A helical minibinder on the strands of a Limnohabitans protein

The surface this binder covers is a patch of beta strands and neighbouring loops, where aromatic and aliphatic side chains lie among a few polar ones. It belongs to a gamma-glutamylcyclotransferase family protein from Limnohabitans sp. Rim8, and the sequence used here may be one domain of it. All structures and binding outcomes below are computed predictions, and none has been measured.

Target: MNYYIFIYGTLLPGLGLHPHMLGGLWVADARCHAHLYDLGEYPGMTRSMPGDPSCVTGEVYTVDESHLHRLDELEGLVPGNDEASLYLRQRITLVNPGNLLSFEVWGYFYNGSLTGCPRIHSGDYKEYLSCKFSGLRE

Starting binder, 69 residues: SHFSIETLTLIVQLLFKLLQEAEKNGESSELQEAIEELLQMFAEMRQEKEEEYAASSSSSSSKKKKKKN

Here is the predicted structure of the unmutated complex.
């Protein structure tokens, strides 16, 4: 059984966790309506209110069930215990400026505190990192 | 046999949309499985063609790692 998952952070091509997508297959570039935050070493998206125009930019991959379970573990999902989970895997509705991809897939929503976490207003984590490090000596 | 990466990208995207419509409409599991098999096949072809293009554009150590390491 194959699952379709939206990724928007460190799993993206060229970023540090992308090797964990090995065995999965790219399907589409995509966006969803959500807010995006800088959590330090990785980003997190959270749900937004209906009508909020903010988008998160990412990609959809197809993965098998065993691969999905490995991603759940990597994202700190604790089966049967939402409160203890770092991210929750939920259905999302994609928004695409193209004409083909207005449908639901899986996505990881951050489930922790946002206190002190900067918002990434562009919703584009790769662009954000490019700007963040071009202005710093790190 | 000689589909471009651009053509394969379009085929994958169309099959993905078709699968979602079939699921929403409650189409038979046989139809949904057939669509998903085609999606898998063309997504694999696309990935293989991307790797071929990357390999022909680069002959560095990353090419070796990408292939077998």
């Amino acid at each position: 059984m194959n699952y379709y998952i939206f990724i928007y952070g460190t799993l993206l091509p060229g970023l540090g966790l992308h090797p964990h997508m090995l065995g999965g297959l790219w399907v589409a570039d995509a966006r969803c309506h959500a807010h995006l935050y800088d959590l330090g070493e990785y980003p997190g998206m959270t749900r937004s209110m209906p009508g909020d125009p903010s988008c998160v930019t990412g990609e959809v991959y197809t993965v098998d069930e065993s691969h999905l379970h490995r991603l759940d573990e990597l994202e700190g999902l604790v089966p049967g215990n939402d409160e203890a989970s770092l991210y929750l895997r939920q259905r999302i509705t994609l928004v695409n400026p193209g004409n083909l991809l207005s449908f639901e897939v899986w996505g990881y929503f951050y489930n922790g505190s946002l206190t002190g976490c900067p918002r990434i207003h562009s919703g584009d984590y790769k662009e954000y990192l490019s700007c963040k490090f071009s202005g710093l000596r790190e | 046999s000689h589909f471009s990466i651009e053509t394969l990208t379009l085929i994958v995207q169309l099959l993905f949309k078709l699968l979602q419509e079939a699921e929403k409409n409650g189409e038979s599991s046989e139809l949904q499985e057939a669509i998903e098999e085609l999606l898998q096949m063309f997504a694999e072809m696309r990935q293989e063609k991307e790797e071929e293009y990357a390999a022909s554009s680069s002959s560095s150590s990353s090419k070796k790692k990408k292939k077998k390491n």

The starting binder meets the target with two helices. On helix 1, T9 rests on target W26, V12 on target V27, L19 on target Y4 and Q20 on target F103, while F16 sits among target Y4, V27, V60 and F103. On helix 2, E36 hydrogen bonds to target Y4, L39 lies against the same tyrosine, and R46 leans on target W26. Binder Q40, A43, E44 and Q47 gather around target L25. Each mutant is made from the running best and compared with it, beginning with this design.

The swap Q47V, in helix 2, is expected to give a weaker binder. Glutamine lies against target L25, whereas the shorter valine only grazes it, and the binder shifts. A hydrophobic residue may look like a natural partner for leucine, but valine branches at its beta carbon, which tends to suit helices poorly and may be the trouble here.

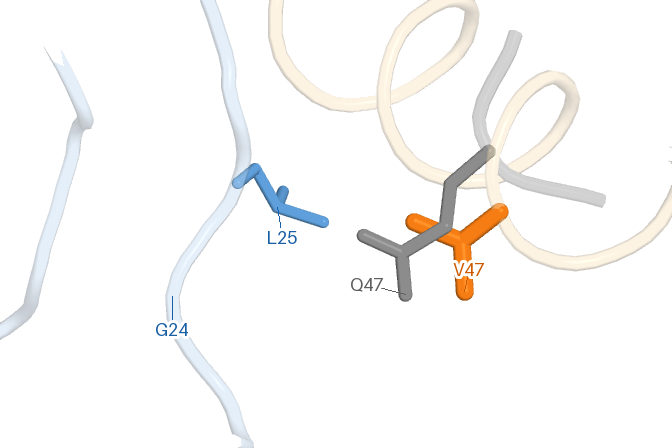
Q47V beside target G24 and L25, with the old side chain in gray, the new one in orange and target residues in blue. Here and below, any dashes link polar atoms that lie close in one sampled model; the description keeps to bonds found in a majority of the models.

With Q47I, the modelled interface deteriorates sharply. In place of a complex with glutamine on target L25, there is no reliable placement of the binder at all. Isoleucine is also beta-branched and nonpolar, so both swaps suggest that this position prefers a flexible side chain with a polar tip. Q47 stays.

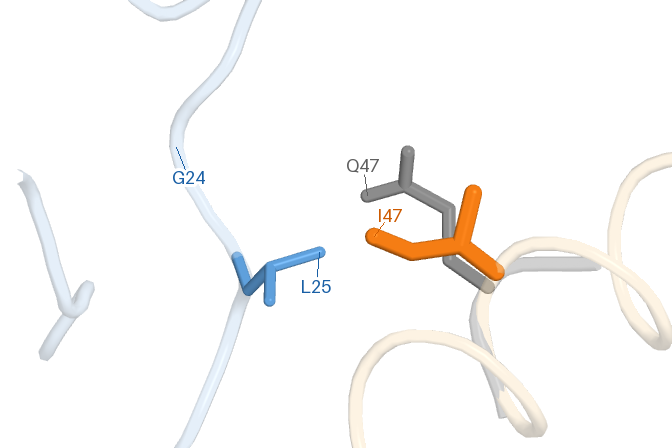
Q47I, overlaid on the earlier pose, with target G24 and L25.

V12M, in helix 1, is expected to be a much weaker binder. Valine makes a compact hydrophobic contact with target V27, and the methionine mutant cannot be positioned with confidence. Both residues are nonpolar, so shape is the likelier cause: the longer chain may not fit between helix and strand.

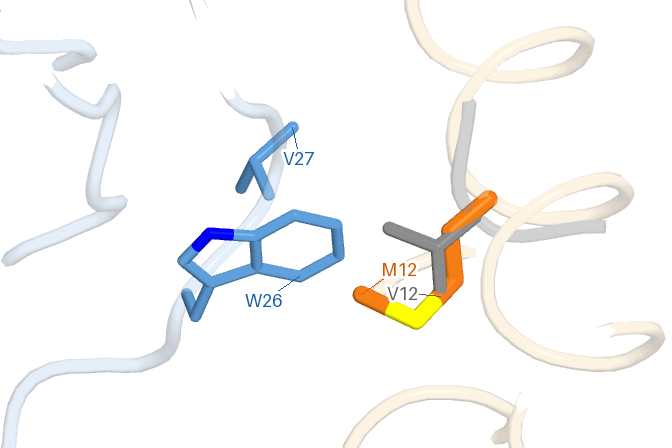
V12M, overlaid on the earlier pose, with target W26 and V27.

The helix 2 swap A43F makes the modelled interface far worse. Alanine touches target L25 with just a methyl group, and with phenylalanine the binding arrangement becomes uncertain. When so short a side chain reaches the target, the helix is already close, and a ring probably has nowhere to go.

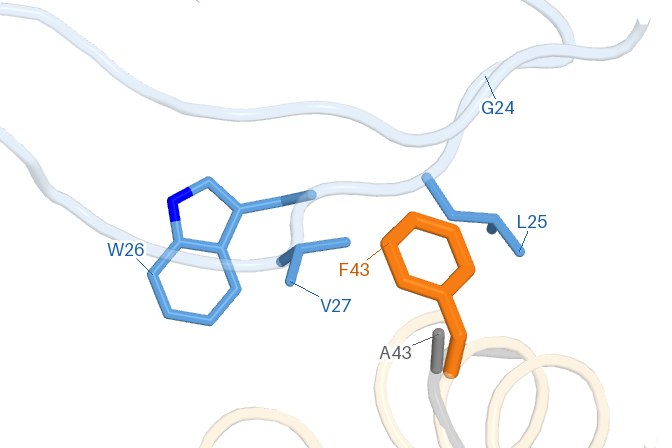
A43F, overlaid on the earlier pose, with target G24, L25, W26 and V27.

Trimming helix 1 with F16A is expected to weaken binding. The phenylalanine ring bridges target Y4, V27, V60 and F103, and without it no dependable pose emerges. Alanine presumably leaves this hydrophobic hollow unfilled. The starting design is still the running best.

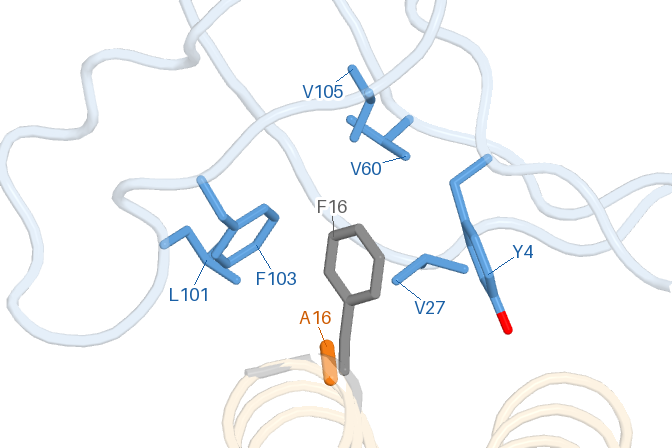
F16A, overlaid on the earlier pose, with target Y4, V27, V60, L101, F103 and V105.

With E21S, also in helix 1, the modelled interface improves. Glutamate has no consistent partner on the target, while serine just brushes target L101 and the binder settles into a different position. So faint a contact explains little, though removing a charge near a hydrophobic loop residue may let the helix seat better. This mutant becomes the running best.

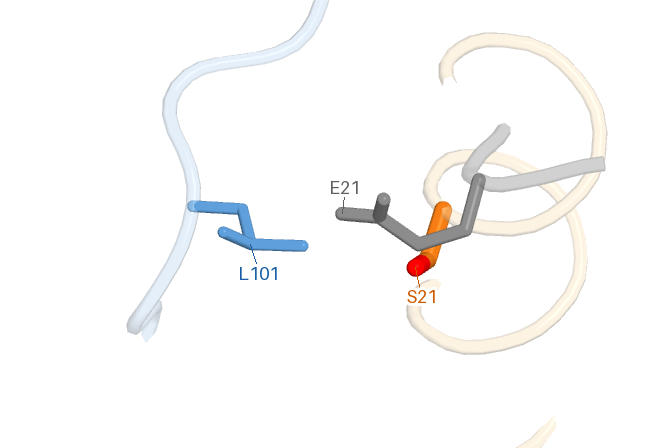
E21S beside target L101.

Adding E44A in helix 2 is expected to make a stronger binder. Glutamate lies against target L25 and alanine hardly reaches it, but one turn away, binder Q40 gains a hydrogen bond to target T62. A contact is not necessarily favourable: a carboxylate beside leucine gives up some water and gets no polar partner in return. That relief, the new bond or alanine's liking for helices could each contribute. The running best now carries E21S and E44A.

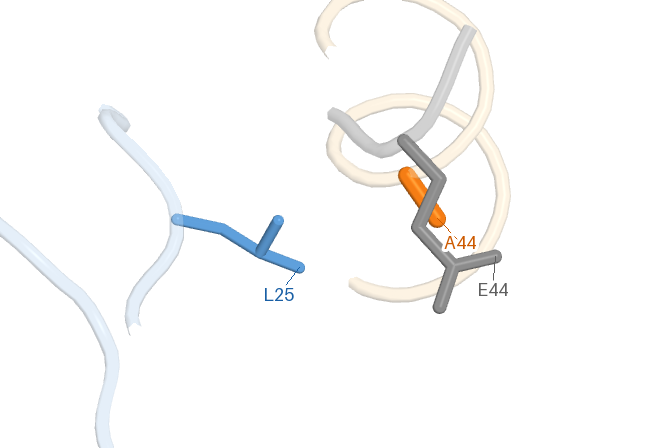
E44A beside target L25.

K66R, in helix 3, leaves predicted binding about the same. Neither lysine nor arginine keeps a contact with the target. The pose moves, and two hydrogen bonds disappear, from binder Q20 to the backbone of target E104 and from binder K24 to target S102. Their loss seems to cost little, perhaps because water can take their place. The swap is not kept.

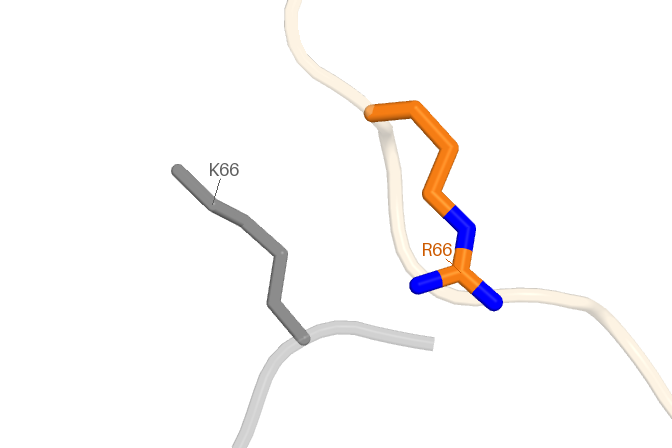
K66R, with the old binder overlaid on the new pose and no target residue near enough to draw.

After the helix 2 swap R46N, the modelled interface deteriorates badly. Arginine lies against target W26, and the asparagine mutant has no trustworthy pose. Arginine can offer an indole ring both a long aliphatic stem and a flat, positively charged tip, and the short, neutral asparagine probably replaces neither.

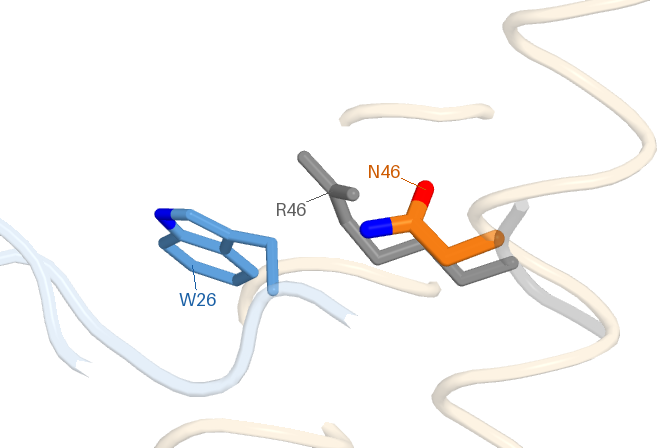
R46N beside target W26.

A far weaker binder is expected from Q13K in helix 1. In the running best, glutamine touches target W26 and A28, but lysine keeps only W26. The binder moves, so that its F16 leaves target L94 and V105 and its K17 leaves target F103. New contacts, from binder V12 to target W26 and from binder F16 and L19 to target F103, do not compensate. A neutral amide, able to both donate and accept hydrogen bonds, likely suits this spot better than a charged amine.

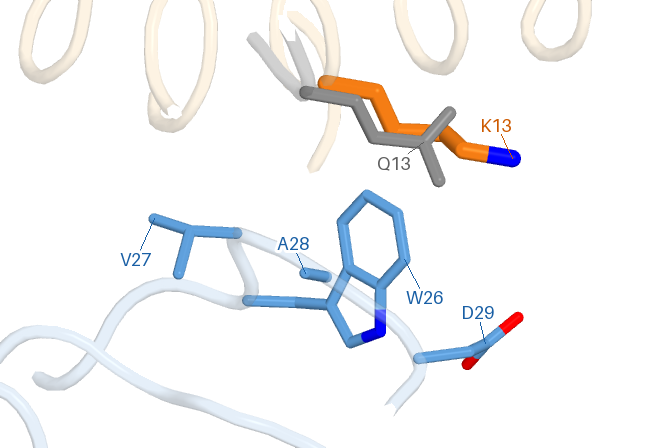
Q13K with target W26, V27, A28 and D29.

A43G causes a large deterioration of the modelled interface. Without alanine's methyl group, this part of helix 2 scarcely meets target L25, and the pose changes. Binder F16 loses target V105, binder K17 loses target F103, and binder Q20 loses its hydrogen bond to the backbone of target E104. Meanwhile binder V12 picks up target W26, and binder F16 and E23 pick up target F103. Since phenylalanine also fares badly, alanine appears to match the available space, and glycine may loosen the helix as well.

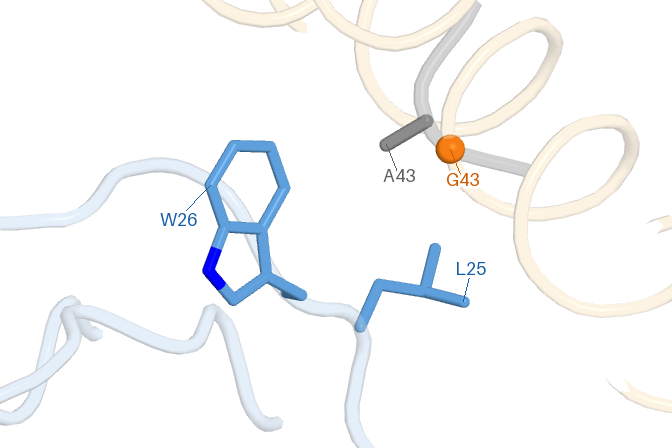
A43G with target L25 and W26.

The mutant R46W is expected to bind much more weakly. The arginine contact with target W26 gives way to a complex too uncertain to interpret. Two tryptophans can stack in principle, but the bulky, uncharged ring may be unable to lie where the flexible arginine does.

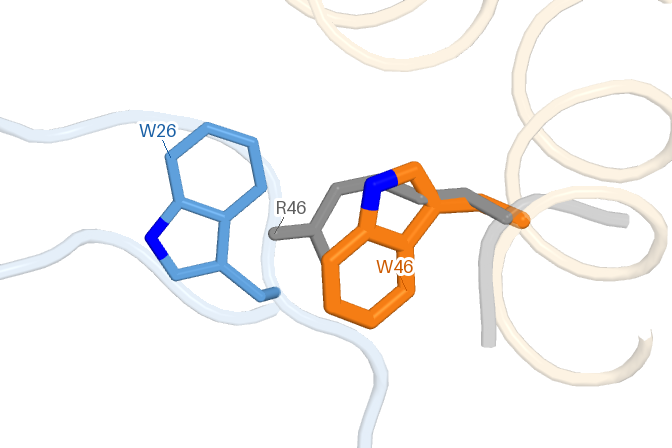
R46W, overlaid on the earlier pose, with target W26.

With L31I in helix 2, the modelled interface is about as good as before. Neither isomer has a lasting contact with the target. The hydrogen bond from binder K24 to target S102 is lost, again at no evident cost, and the running best keeps its leucine.

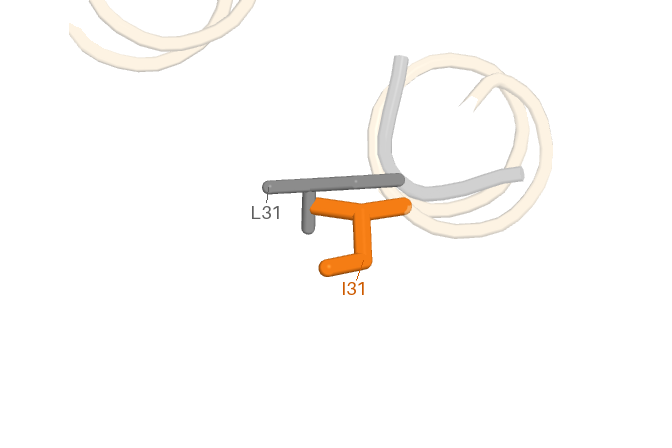
L31I, with no target residue near enough to draw.

R46T is expected to weaken binding greatly. Where arginine rests on target W26, threonine leaves the binder without a credible placement. A small amide, a large aromatic and a small alcohol have now all done poorly here, which points to arginine's combination of reach and positive charge as what the tryptophan favours.

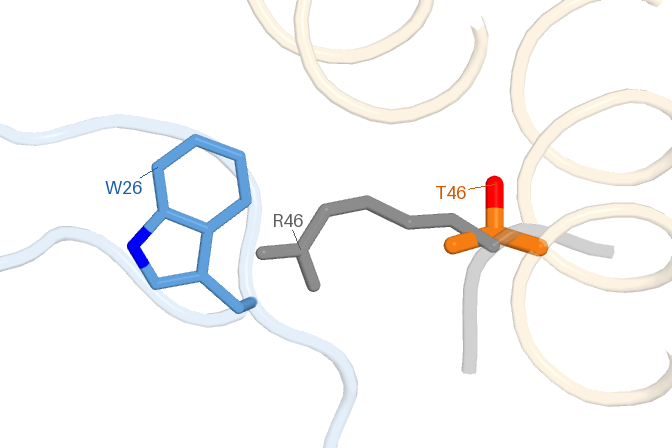
R46T, overlaid on the earlier pose, with target W26.

The helix 1 swap T9S improves the modelled interface. Serine sits against target W26 just as threonine does, while the pose adjusts and the bond from binder K24 to target S102 drops out. The contacts alone do not explain the gain. Keeping the hydroxyl while shedding a methyl group may let the helix fit more comfortably against the ring. T9S joins E21S and E44A in the running best.

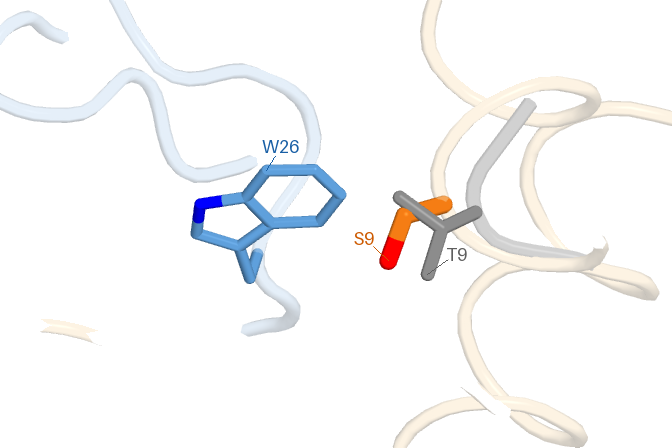
T9S beside target W26.

E36Q, in helix 2, is expected to be a weaker binder. Glutamate touches target N2 and Y4 and hydrogen bonds to Y4, whereas glutamine loses the bond and only skims both residues as the binder shifts. The two side chains are nearly the same size, so charge is the probable difference: a carboxylate is a better acceptor for a tyrosine hydroxyl than an amide is. E36 is retained.

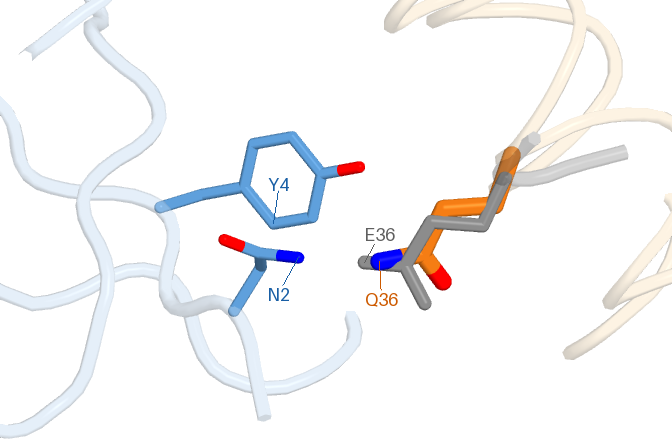
E36Q with target N2 and Y4.

Predicted binding after K63A is essentially unchanged. The pose moves, but this helix 3 position has no regular contact with the target as either lysine or alanine, so its charge seems to matter little. The swap is not carried forward.

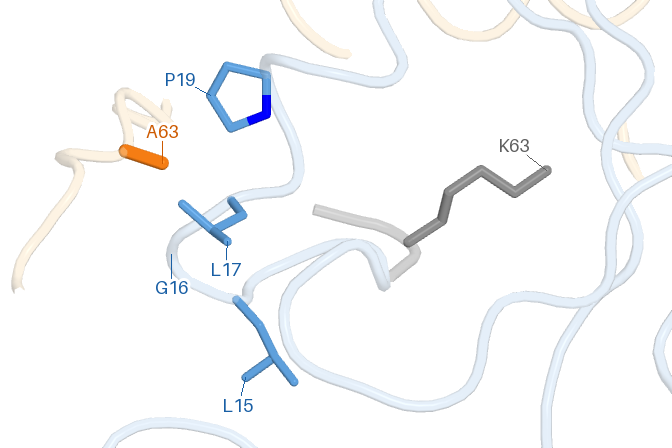
K63A, with the old binder overlaid on the new pose, and target L15, G16, L17 and P19.

K66R, now made on the running best that includes T9S, again makes no appreciable difference to the modelled interface. As before, neither side chain engages the target consistently, and the lysine stays.

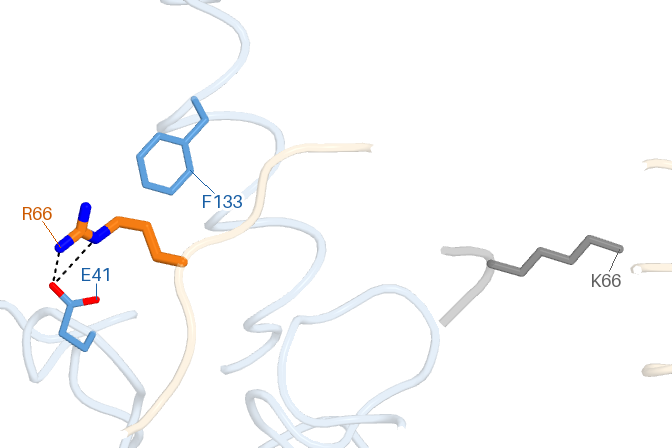
K66R, with the old binder overlaid on the new pose, and target E41 and F133.

The best design overall carries T9S, E21S and E44A. It is expected to be a much stronger binder than the starting design, and its interface is predicted with confidence.

Final binder: SHFSIETLSLIVQLLFKLLQSAEKNGESSELQEAIEELLQMFAAMRQEKEEEYAASSSSSSSKKKKKKN

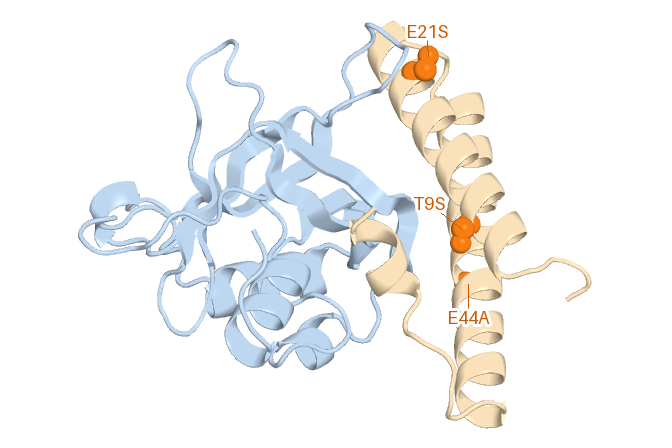
The whole final complex, with the target in pale blue, the binder in pale orange and the side chains from T9S, E21S and E44A as orange spheres.

The predictions favour a binder that sets a large hydrophobic anchor into the target's strands and surrounds it with closely fitting side chains. The anchor is binder F16, which in the final complex meets target Y4, V27, A28, V60, L94 and V105. Around target W26, they favour a small serine at binder position 9, a compact valine at 12, arginine at 46 and glutamine at 13, which also hydrogen bonds to the backbone of target D29. Target Y4 is better served by glutamate than glutamine at binder position 36, and target L25 by alanine at 43 and glutamine at 47 than by their tested replacements. Binder K17 and Q20 on target F103, L19 and L39 on target Y4, and Q40 on target N2 and T62 complete the interface, though no swap tests them directly.

At the margins, the predictions prefer small, neutral residues to glutamate at binder positions 21 and 44, and are indifferent to the swaps tried at 31, 63 and 66. The changes to avoid are shrinking the anchor, lengthening position 12, making 43 larger or smaller, putting a beta-branched hydrophobic residue at 47 or lysine at 13, neutralising E36 and replacing R46. Although much of this target surface is hydrophobic, none of the swaps that add hydrophobic bulk against it improves predicted binding.